Mutants of a nanobody against methylated-DNA--protein-cysteine methyltransferase

The target was methylated-DNA--protein-cysteine methyltransferase from Halobacteriales: MDAGIYALASTYLDRYVQLGVAGDRVIDVSFPKDPDEDARDDHPLFERLSAYFEGVEDDFADVAVGLTMPTNQRAVLEKVREVGYGEQVTVETLTRMTPGLDADEEADRQLARTALAENPVPLLVPDHCVRDAPSGAPPDVEQKLRSLEGL

The starting nanobody, numbered sequentially and not by an antibody scheme, was: QVQLQESGGGLVQAGGSLRLSCAASGNIYRNSFMGWYRQAPGKEREFVAGILRDGITYYADSVKGRFTISRDNAKNTVYLQMNSLKPEDTAVYYCAVINFSARGDGPMKIYWGQGTQVTVSS

Predicted structure:
Amino acid sequence: MDAGIYALASTYLDRYVQLGVAGDRVIDVSFPKDPDEDARDDHPLFERLSAYFEGVEDDFADVAVGLTMPTNQRAVLEKVREVGYGEQVTVETLTRMTPGLDADEEADRQLARTALAENPVPLLVPDHCVRDAPSGAPPDVEQKLRSLEGL
Amino acid sequence: QVQLQESGGGLVQAGGSLRLSCAASGNIYRNSFMGWYRQAPGKEREFVAGILRDGITYYADSVKGRFTISRDNAKNTVYLQMNSLKPEDTAVYYCAVINFSARGDGPMKIYWGQGTQVTVSS
């Protein structure tokens, strides 16, 4: 498994989906208008991403990601991955789902919002499925991902 | 914005060892990867080894067990200890830094060193 940057053009997003990969894990997803000049176009995930942008259901739950962030924020994002394609939850429900957090505590709901805002791998960790919440993706991308999944 | 300086290449007999170093300067993100790629004549550049800021390491199958990567975050320096060298390890070795865009530090970007020659004679 090669480390590096990979990019796929998405006509649907009017952007690239750019992956930062270390070993077999995706550790960064971004959506630039132009990819890094050294980006490769041959990541195995790109066939699935192309199908997803054409409307094929995929939740990417089997894709290995690496979340280099504080343990409590990582726990939130791991629960976001349990939200299925075309499903959505509130921040309160996400907080309740997360071990070690208390959904009745404002600080814990804010921790969940911070984890969503700082999500390093949007799309693969589908923060667009959390209602009225921040995303690691640009707002236009978040909206298009929600629309794609009927949200 | 990131400059890389490799050192430690050279000529060595098969079975020998070399240690490569790469010092990085400039804007290295909190979420960054430092590593080594290599390119032999007539071949595509290939990944050798890499290490994240938090110490997680990755190795190509062809070097596992022979090469060890380490990183000194205070000096922004990555090291590659190459043991049990074989003639097929002969290549130009390039240091790379990948700044990942996570955590809002800026755009994702790869930076490359100028390369250091490693030649393993039989």

All structures were predicted and every binding outcome was inferred from them, with nothing measured.

1. The first mutant combined A102H and M108Y, and the predicted call was greatly reduced binding. In the binder's CDR3, Ala102 had rested against target Pro120, while Met108 had lain across target Ile5, Gln18, Leu19, Gly20 and Asp28. The mutant could not be placed reliably on the target. The rigid rings may not have fitted where a methyl group and a flexible chain had, but neither mutation could be blamed alone.

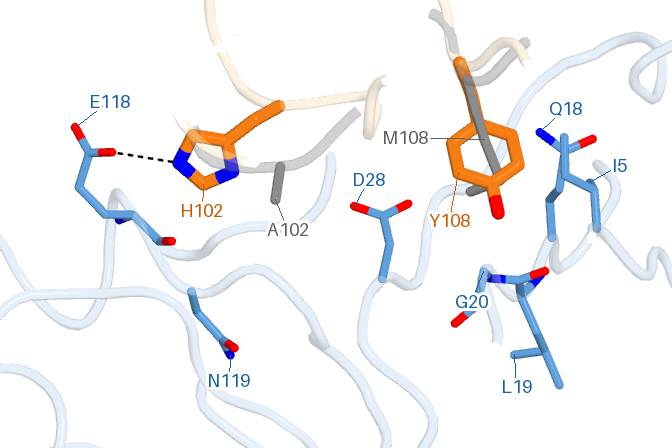
M108Y and A102H, with old side chains in gray, new ones in orange and target residues in blue, including Ile5, Gln18, Asp28 and Glu118. In every panel, a dashed line is a polar contact in that particular model; a bond that most other predictions lack is treated as absent in the text.

2. Predicted binding by the Y58F, S101K, A102P mutant trailed far behind that of the best design so far, still the starting nanobody. In CDR2, Phe58 kept the tyrosine's contacts with target Ala22 and Gly23. In CDR3, Lys101 retained the backbone hydrogen bond to target Asp28 but lost the one from the serine hydroxyl, and Pro102 left target Pro120 and only grazed Asp28. The binder shifted on the target, perhaps because proline restricted the loop's backbone.

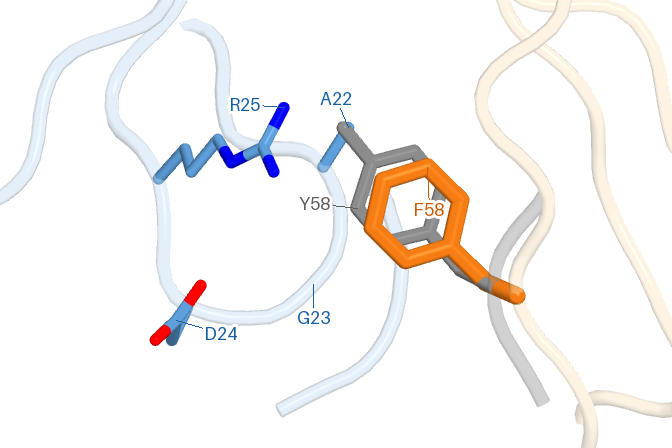
Y58F beside target Ala22, Gly23, Asp24 and Arg25.

3. Relative to the best design so far, N31P, F100W and I110Y made the nanobody a much poorer predicted binder. Asn31 in CDR1 had only brushed target Ile27 and Thr68. The CDR3 residues had done more, with Phe100 against target Gly20, Ile27 and Asp28, and Ile110 against target Ile5 and Asp38. No dependable model of the complex emerged, so crowding by the larger rings remained a guess.

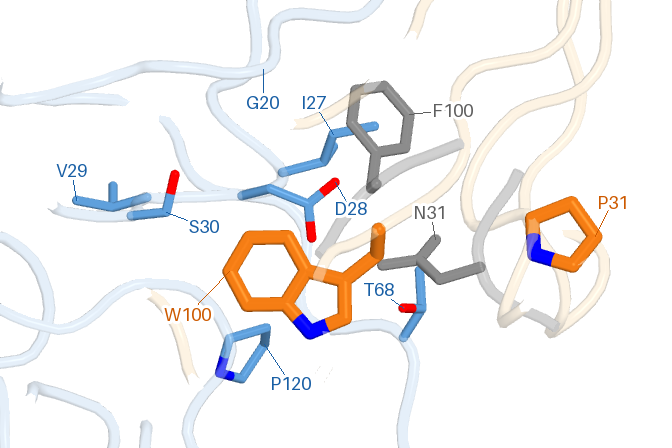
F100W and N31P with target Gly20, Ile27, Asp28 and Thr68.

4. Once I98S, S101Y and M108Y were made, the binder was expected to grip the target far more loosely than the best design so far. All lay in CDR3, where Ile98 had contacted target Gly4 and Ile5, Ser101 had hydrogen-bonded to target Asp28, and Met108 had spanned the surface between Ile5 and Asp28. The mutant's placement was uncertain. Losing nonpolar surface at 98 and adding bulk at the other sites could both have contributed.

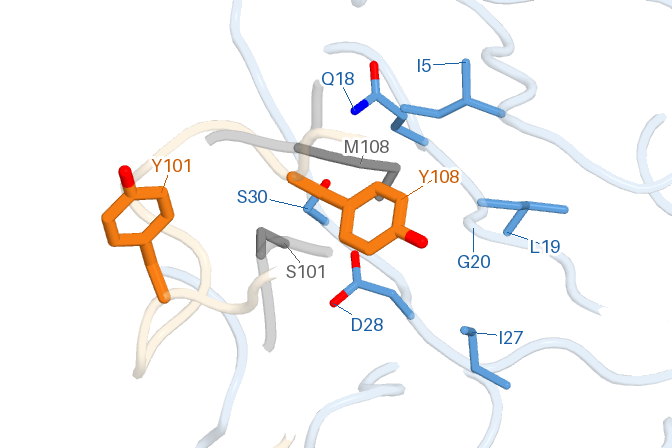
M108Y and S101Y near target Ile5, Gln18, Asp28 and Ser30.

5. For Y58E, R103T and D105N, the predicted call was enhanced binding, and all were carried forward. In CDR2, Glu58 gave up the tyrosine's contact with target Ala22 but hydrogen-bonded to the backbone of target Ala3 and Gly23, despite the nearby negative charge of target Asp24. In CDR3, where Arg103 had made no lasting contact, Thr103 hydrogen-bonded to the backbone of target Ala117 and touched Glu118. Binder residue 105 stayed free of steady contacts. The new hydrogen bonds may have outweighed a lost salt bridge between binder Lys109 and target Glu37.

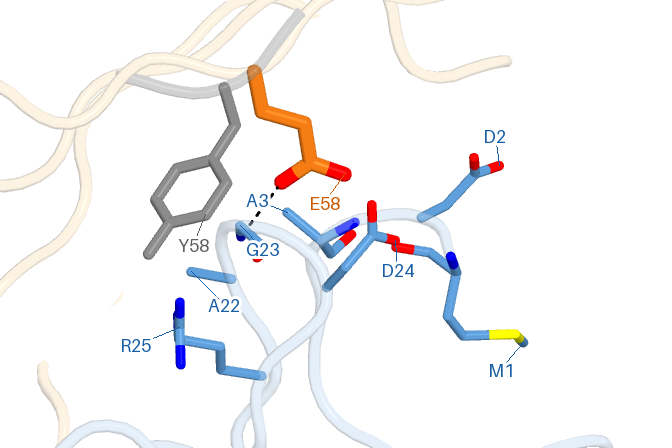
Y58E with target Ala3, Ala22, Gly23 and Asp24.

6. Modelled binding by the I98L, I110K mutant fell far short of that of the best design so far. Binder Leu98 still reached target Gly4 but no longer Ile5. Binder Ile110 had sat against target Ile5 and Asp38, with a backbone hydrogen bond to Asp36, whereas Lys110 only skimmed Ile5 and Asp38 and formed no salt bridge. Both mutations thus withdrew nonpolar contact from target Ile5, a plausible cause of the decline.

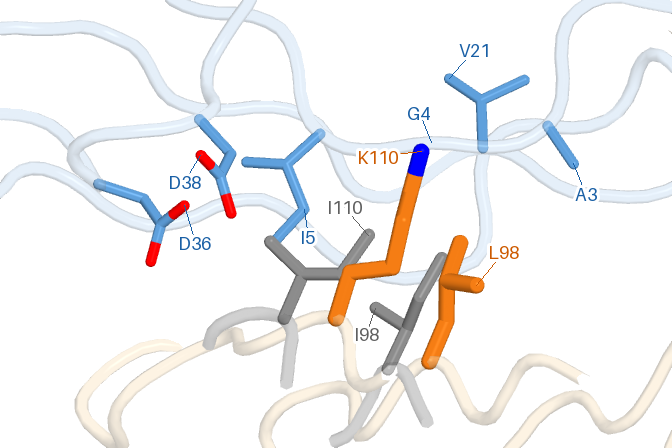
I110K and I98L around target Gly4, Ile5, Asp36 and Asp38.

7. Compared with the best design so far, F100I and S101K gave a far poorer binder in the prediction. Binder Phe100 had covered target Gly20, Ala22, Ile27 and Asp28, and binder Ser101 had bonded to Asp28 through both backbone and side chain. The mutant had no reliable bound arrangement. Isoleucine may have been a poor substitute for a flat ring over glycine, and a positive charge near target Asp28 evidently did not rescue the pair.

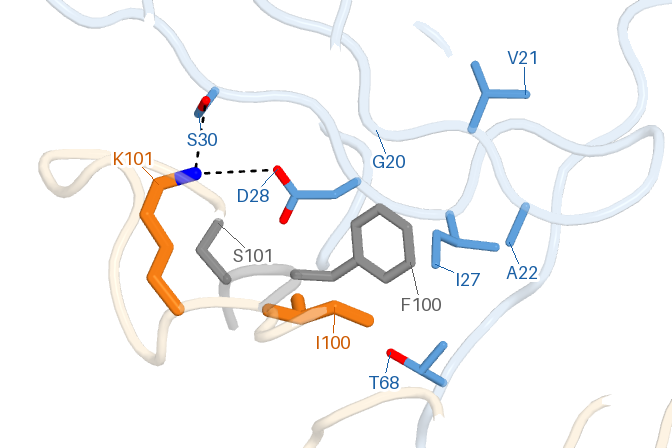
F100I and S101K with target Gly20, Ala22, Ile27 and Asp28.

8. With D54H and F100L in place, the predicted grip was much looser than that of the best design so far. In CDR2, His54 reached target Met69 and Pro70, where the aspartate had had no steady partner. Binder Leu100 kept target Ile27 and Asp28 but exchanged Gly20 and Ala22 for Thr68. The nanobody moved, and its framework Tyr37 lost a hydrogen bond to the backbone of target Ala3. The new contacts, including a salt bridge from binder Glu58 to target Arg25, apparently did not repay the displacement.

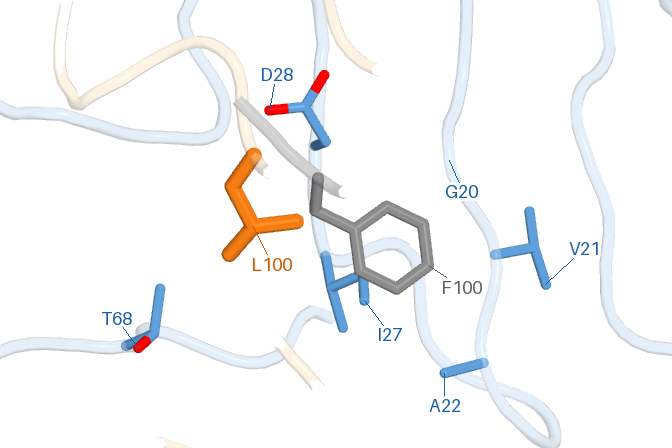
F100L with target Gly20, Ala22, Ile27, Asp28 and Thr68.

9. The next mutant paired R53Y with S101G, and the predicted call was sharply reduced binding. Position 53 in CDR2 made no steady contact with either side chain. Binder Gly101 kept the backbone hydrogen bond to target Asp28 but lacked the hydroxyl's bond, and binder Thr103 lost its contact with target Glu118. In this background the serine may have helped hold CDR3 in place.

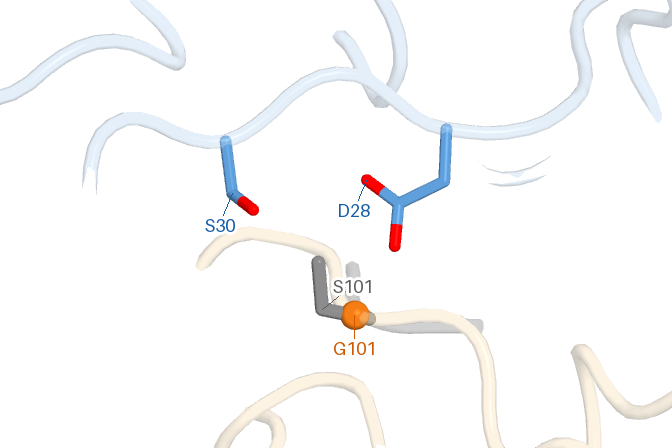
S101G beside target Asp28 and Ser30.

10. Predicted binding by the M108S, I110M mutant surpassed that of the best design so far, and both mutations were kept. Binder Ser108 covered less surface than methionine but still touched target Ile5, and it hydrogen-bonded to target Asp28 through its side chain and Gln18 through its backbone. Binder Met110 retained only the contact with target Ile5. Binder Pro107 also settled against target Pro32, while Ser101 lost its side-chain bond to target Asp28. The hydroxyl at 108 seemed to have taken over as that carboxylate's partner.

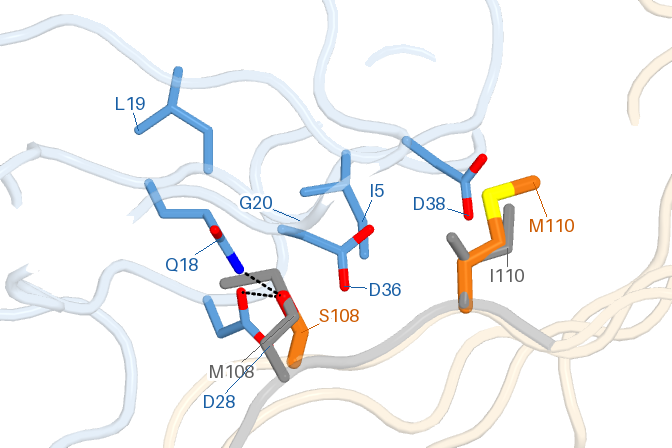
M108S and I110M with target Ile5, Gln18, Asp28 and Asp38.

11. Relative to the best design so far, F33L and S101G made a better predicted binder, and both were carried forward. In CDR1, Leu33 only brushed target Ala3 and Ala22, where the phenylalanine had sat closely. Binder Gly101 kept the backbone bond to target Asp28, while binder Thr103 gained a hydrogen bond to the backbone of target Gly136 and binder Pro107 reached target Ser30. S101G had also been part of mutant 9, but removing the hydroxyl may have cost less now that binder Ser108 served Asp28. The accompanying mutations differed, so this remained an inference.

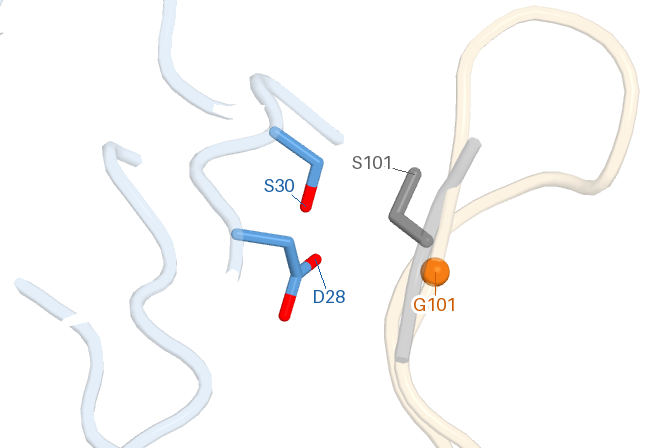
S101G with target Asp28 and Ser30.

12. Once L33M, E58V and F100L were made, the binder was predicted to hold the target far more loosely than the best design so far. Binder Met33 contacted target Ala3, and binder Val58 traded the glutamate's hydrogen bonds for nonpolar contact with target Ala22 and Gly23. Binder Leu100 lay against target Ile27 and Asp28 but left Gly20, Val21 and Ala22. The nanobody shifted, and its Pro107 parted from target Ser30 and Pro32. The resemblance to mutant 8 pointed to F100L without isolating it.

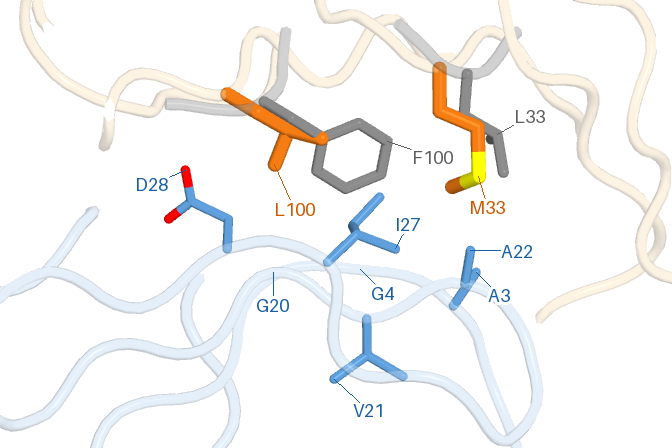
F100L and L33M near target Ala3, Gly20, Ala22 and Ile27.

13. For I98M with S108Y, the predicted call was a large loss of binding. Binder Ile98 had contacted target Gly4 and Ile5, and binder Ser108 had hydrogen-bonded to target Gln18 and Asp28. As with the earlier mutants carrying Tyr108, no trustworthy complex was obtained. This suggested too little room for a ring there, although the methionine could also have done harm.

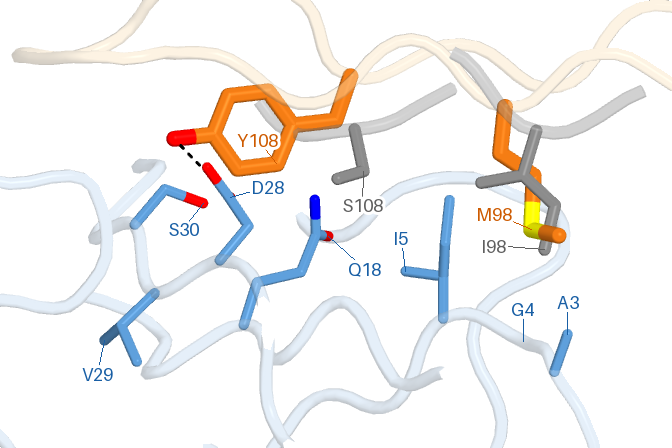
S108Y and I98M with target Gly4, Ile5, Gln18 and Asp28.

14. Computed binding by the F100N, P107A, S108N mutant lagged far behind that of the best design so far. Binder Asn100 touched only target Asp28, abandoning the ring's patch of Gly20, Val21, Ala22 and Ile27. Binder Ala107 kept target Pro32 but lost Ser30. Binder Asn108 formed a hydrogen-bond network with target Gln18, Asp28 and Ser30. Polar groups must shed water to make such bonds, which may be why they did not offset the lost nonpolar contact.

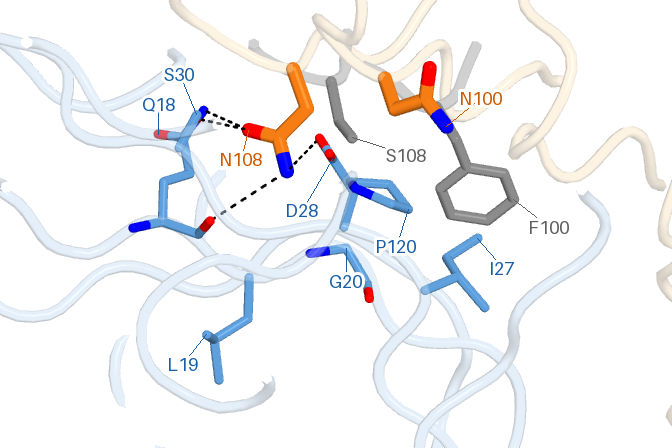
S108N and F100N with target Gln18, Gly20, Asp28 and Ser30.

15. Relative to the best design so far, R53Y and N99L gave a roughly equivalent predicted binder, and neither was kept. Neither position 53 in CDR2 nor position 99 in CDR3 engaged the target steadily, before or after. Some contacts elsewhere lapsed with little apparent cost, including that of binder Ile98 with target Ile5. The result hinted that R53Y had not been the main problem in mutant 9.

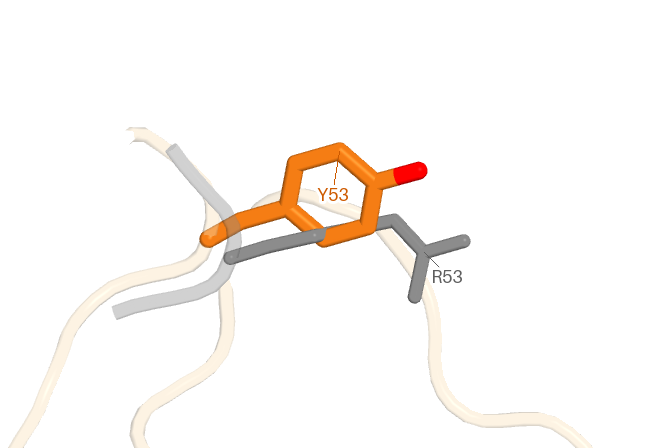
R53Y, with no target residue near enough to be drawn.

16. With E58V and G106S made, the binder was expected to grip the target more tightly than the best design so far, and both were kept. Binder Val58 gave up hydrogen bonds to the backbone of target Ala3 and Gly23, but nestled against Ala22 and Gly23 and removed a negative charge beside target Asp24. In CDR3, Ser106 lightly touched target Ser30, where glycine had made no steady contact. Binder Leu33 and Leu52 also closed onto target Ala3 and Ala22, respectively. Less repulsion and a better nonpolar fit were plausible reasons, and Val58 was accompanied here by Phe100, unlike in mutant 12.

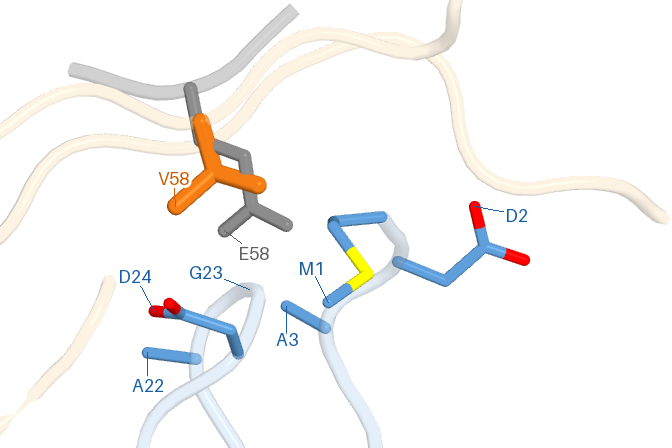
E58V with target Ala3, Ala22, Gly23 and Asp24.

Mutant 16 was the best design overall and was predicted to bind far better than the start. It carried F33L, Y58V, S101G, R103T, D105N, G106S, M108S and I110M: QVQLQESGGGLVQAGGSLRLSCAASGNIYRNSLMGWYRQAPGKEREFVAGILRDGITVYADSVKGRFTISRDNAKNTVYLQMNSLKPEDTAVYYCAVINFGATGNSPSKMYWGQGTQVTVSS

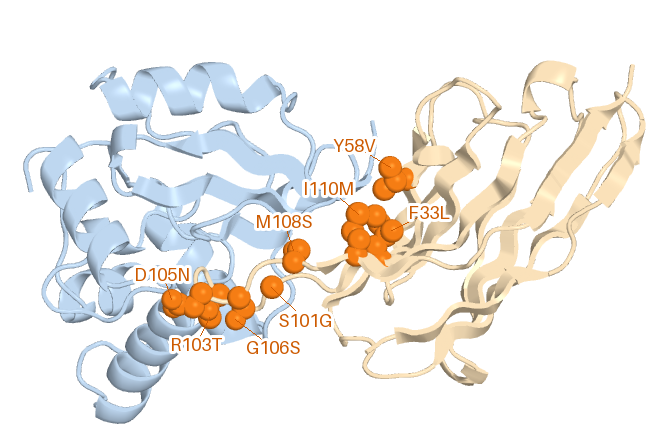
The final complex, with the target in pale blue, the binder in pale orange and side chains that differ from the start as orange spheres.

Because mutations always came in groups, preferences at single positions were inferences. The predictions favored an interface carried mainly by CDR3, with Phe100 over target Gly20, Val21 and Ile27, Ile98 against target Ala3 and Gly4, and a nonpolar chain such as Met110 on target Ile5. Target Asp28 was best served by a backbone hydrogen bond from binder position 101 plus a serine hydroxyl, and glycine at 101 was favored only once Ser108 supplied that hydroxyl. Binder Thr103 and Pro107 extended the loop's contacts to target Glu118 and Pro32.

Outside CDR3, the predictions favored aliphatic side chains at binder positions 33, 52 and 58 around target Ala3, Ala22 and Gly23. The binder's framework also contributed, with Tyr37 and Phe47 at the target's N terminus and Trp112 hydrogen-bonded to target Asp38. The predictions disfavored every mutant that replaced binder Phe100, Ile98 or Ala102, or that placed tyrosine or asparagine at 108, or lysine or tyrosine at 101 or 110.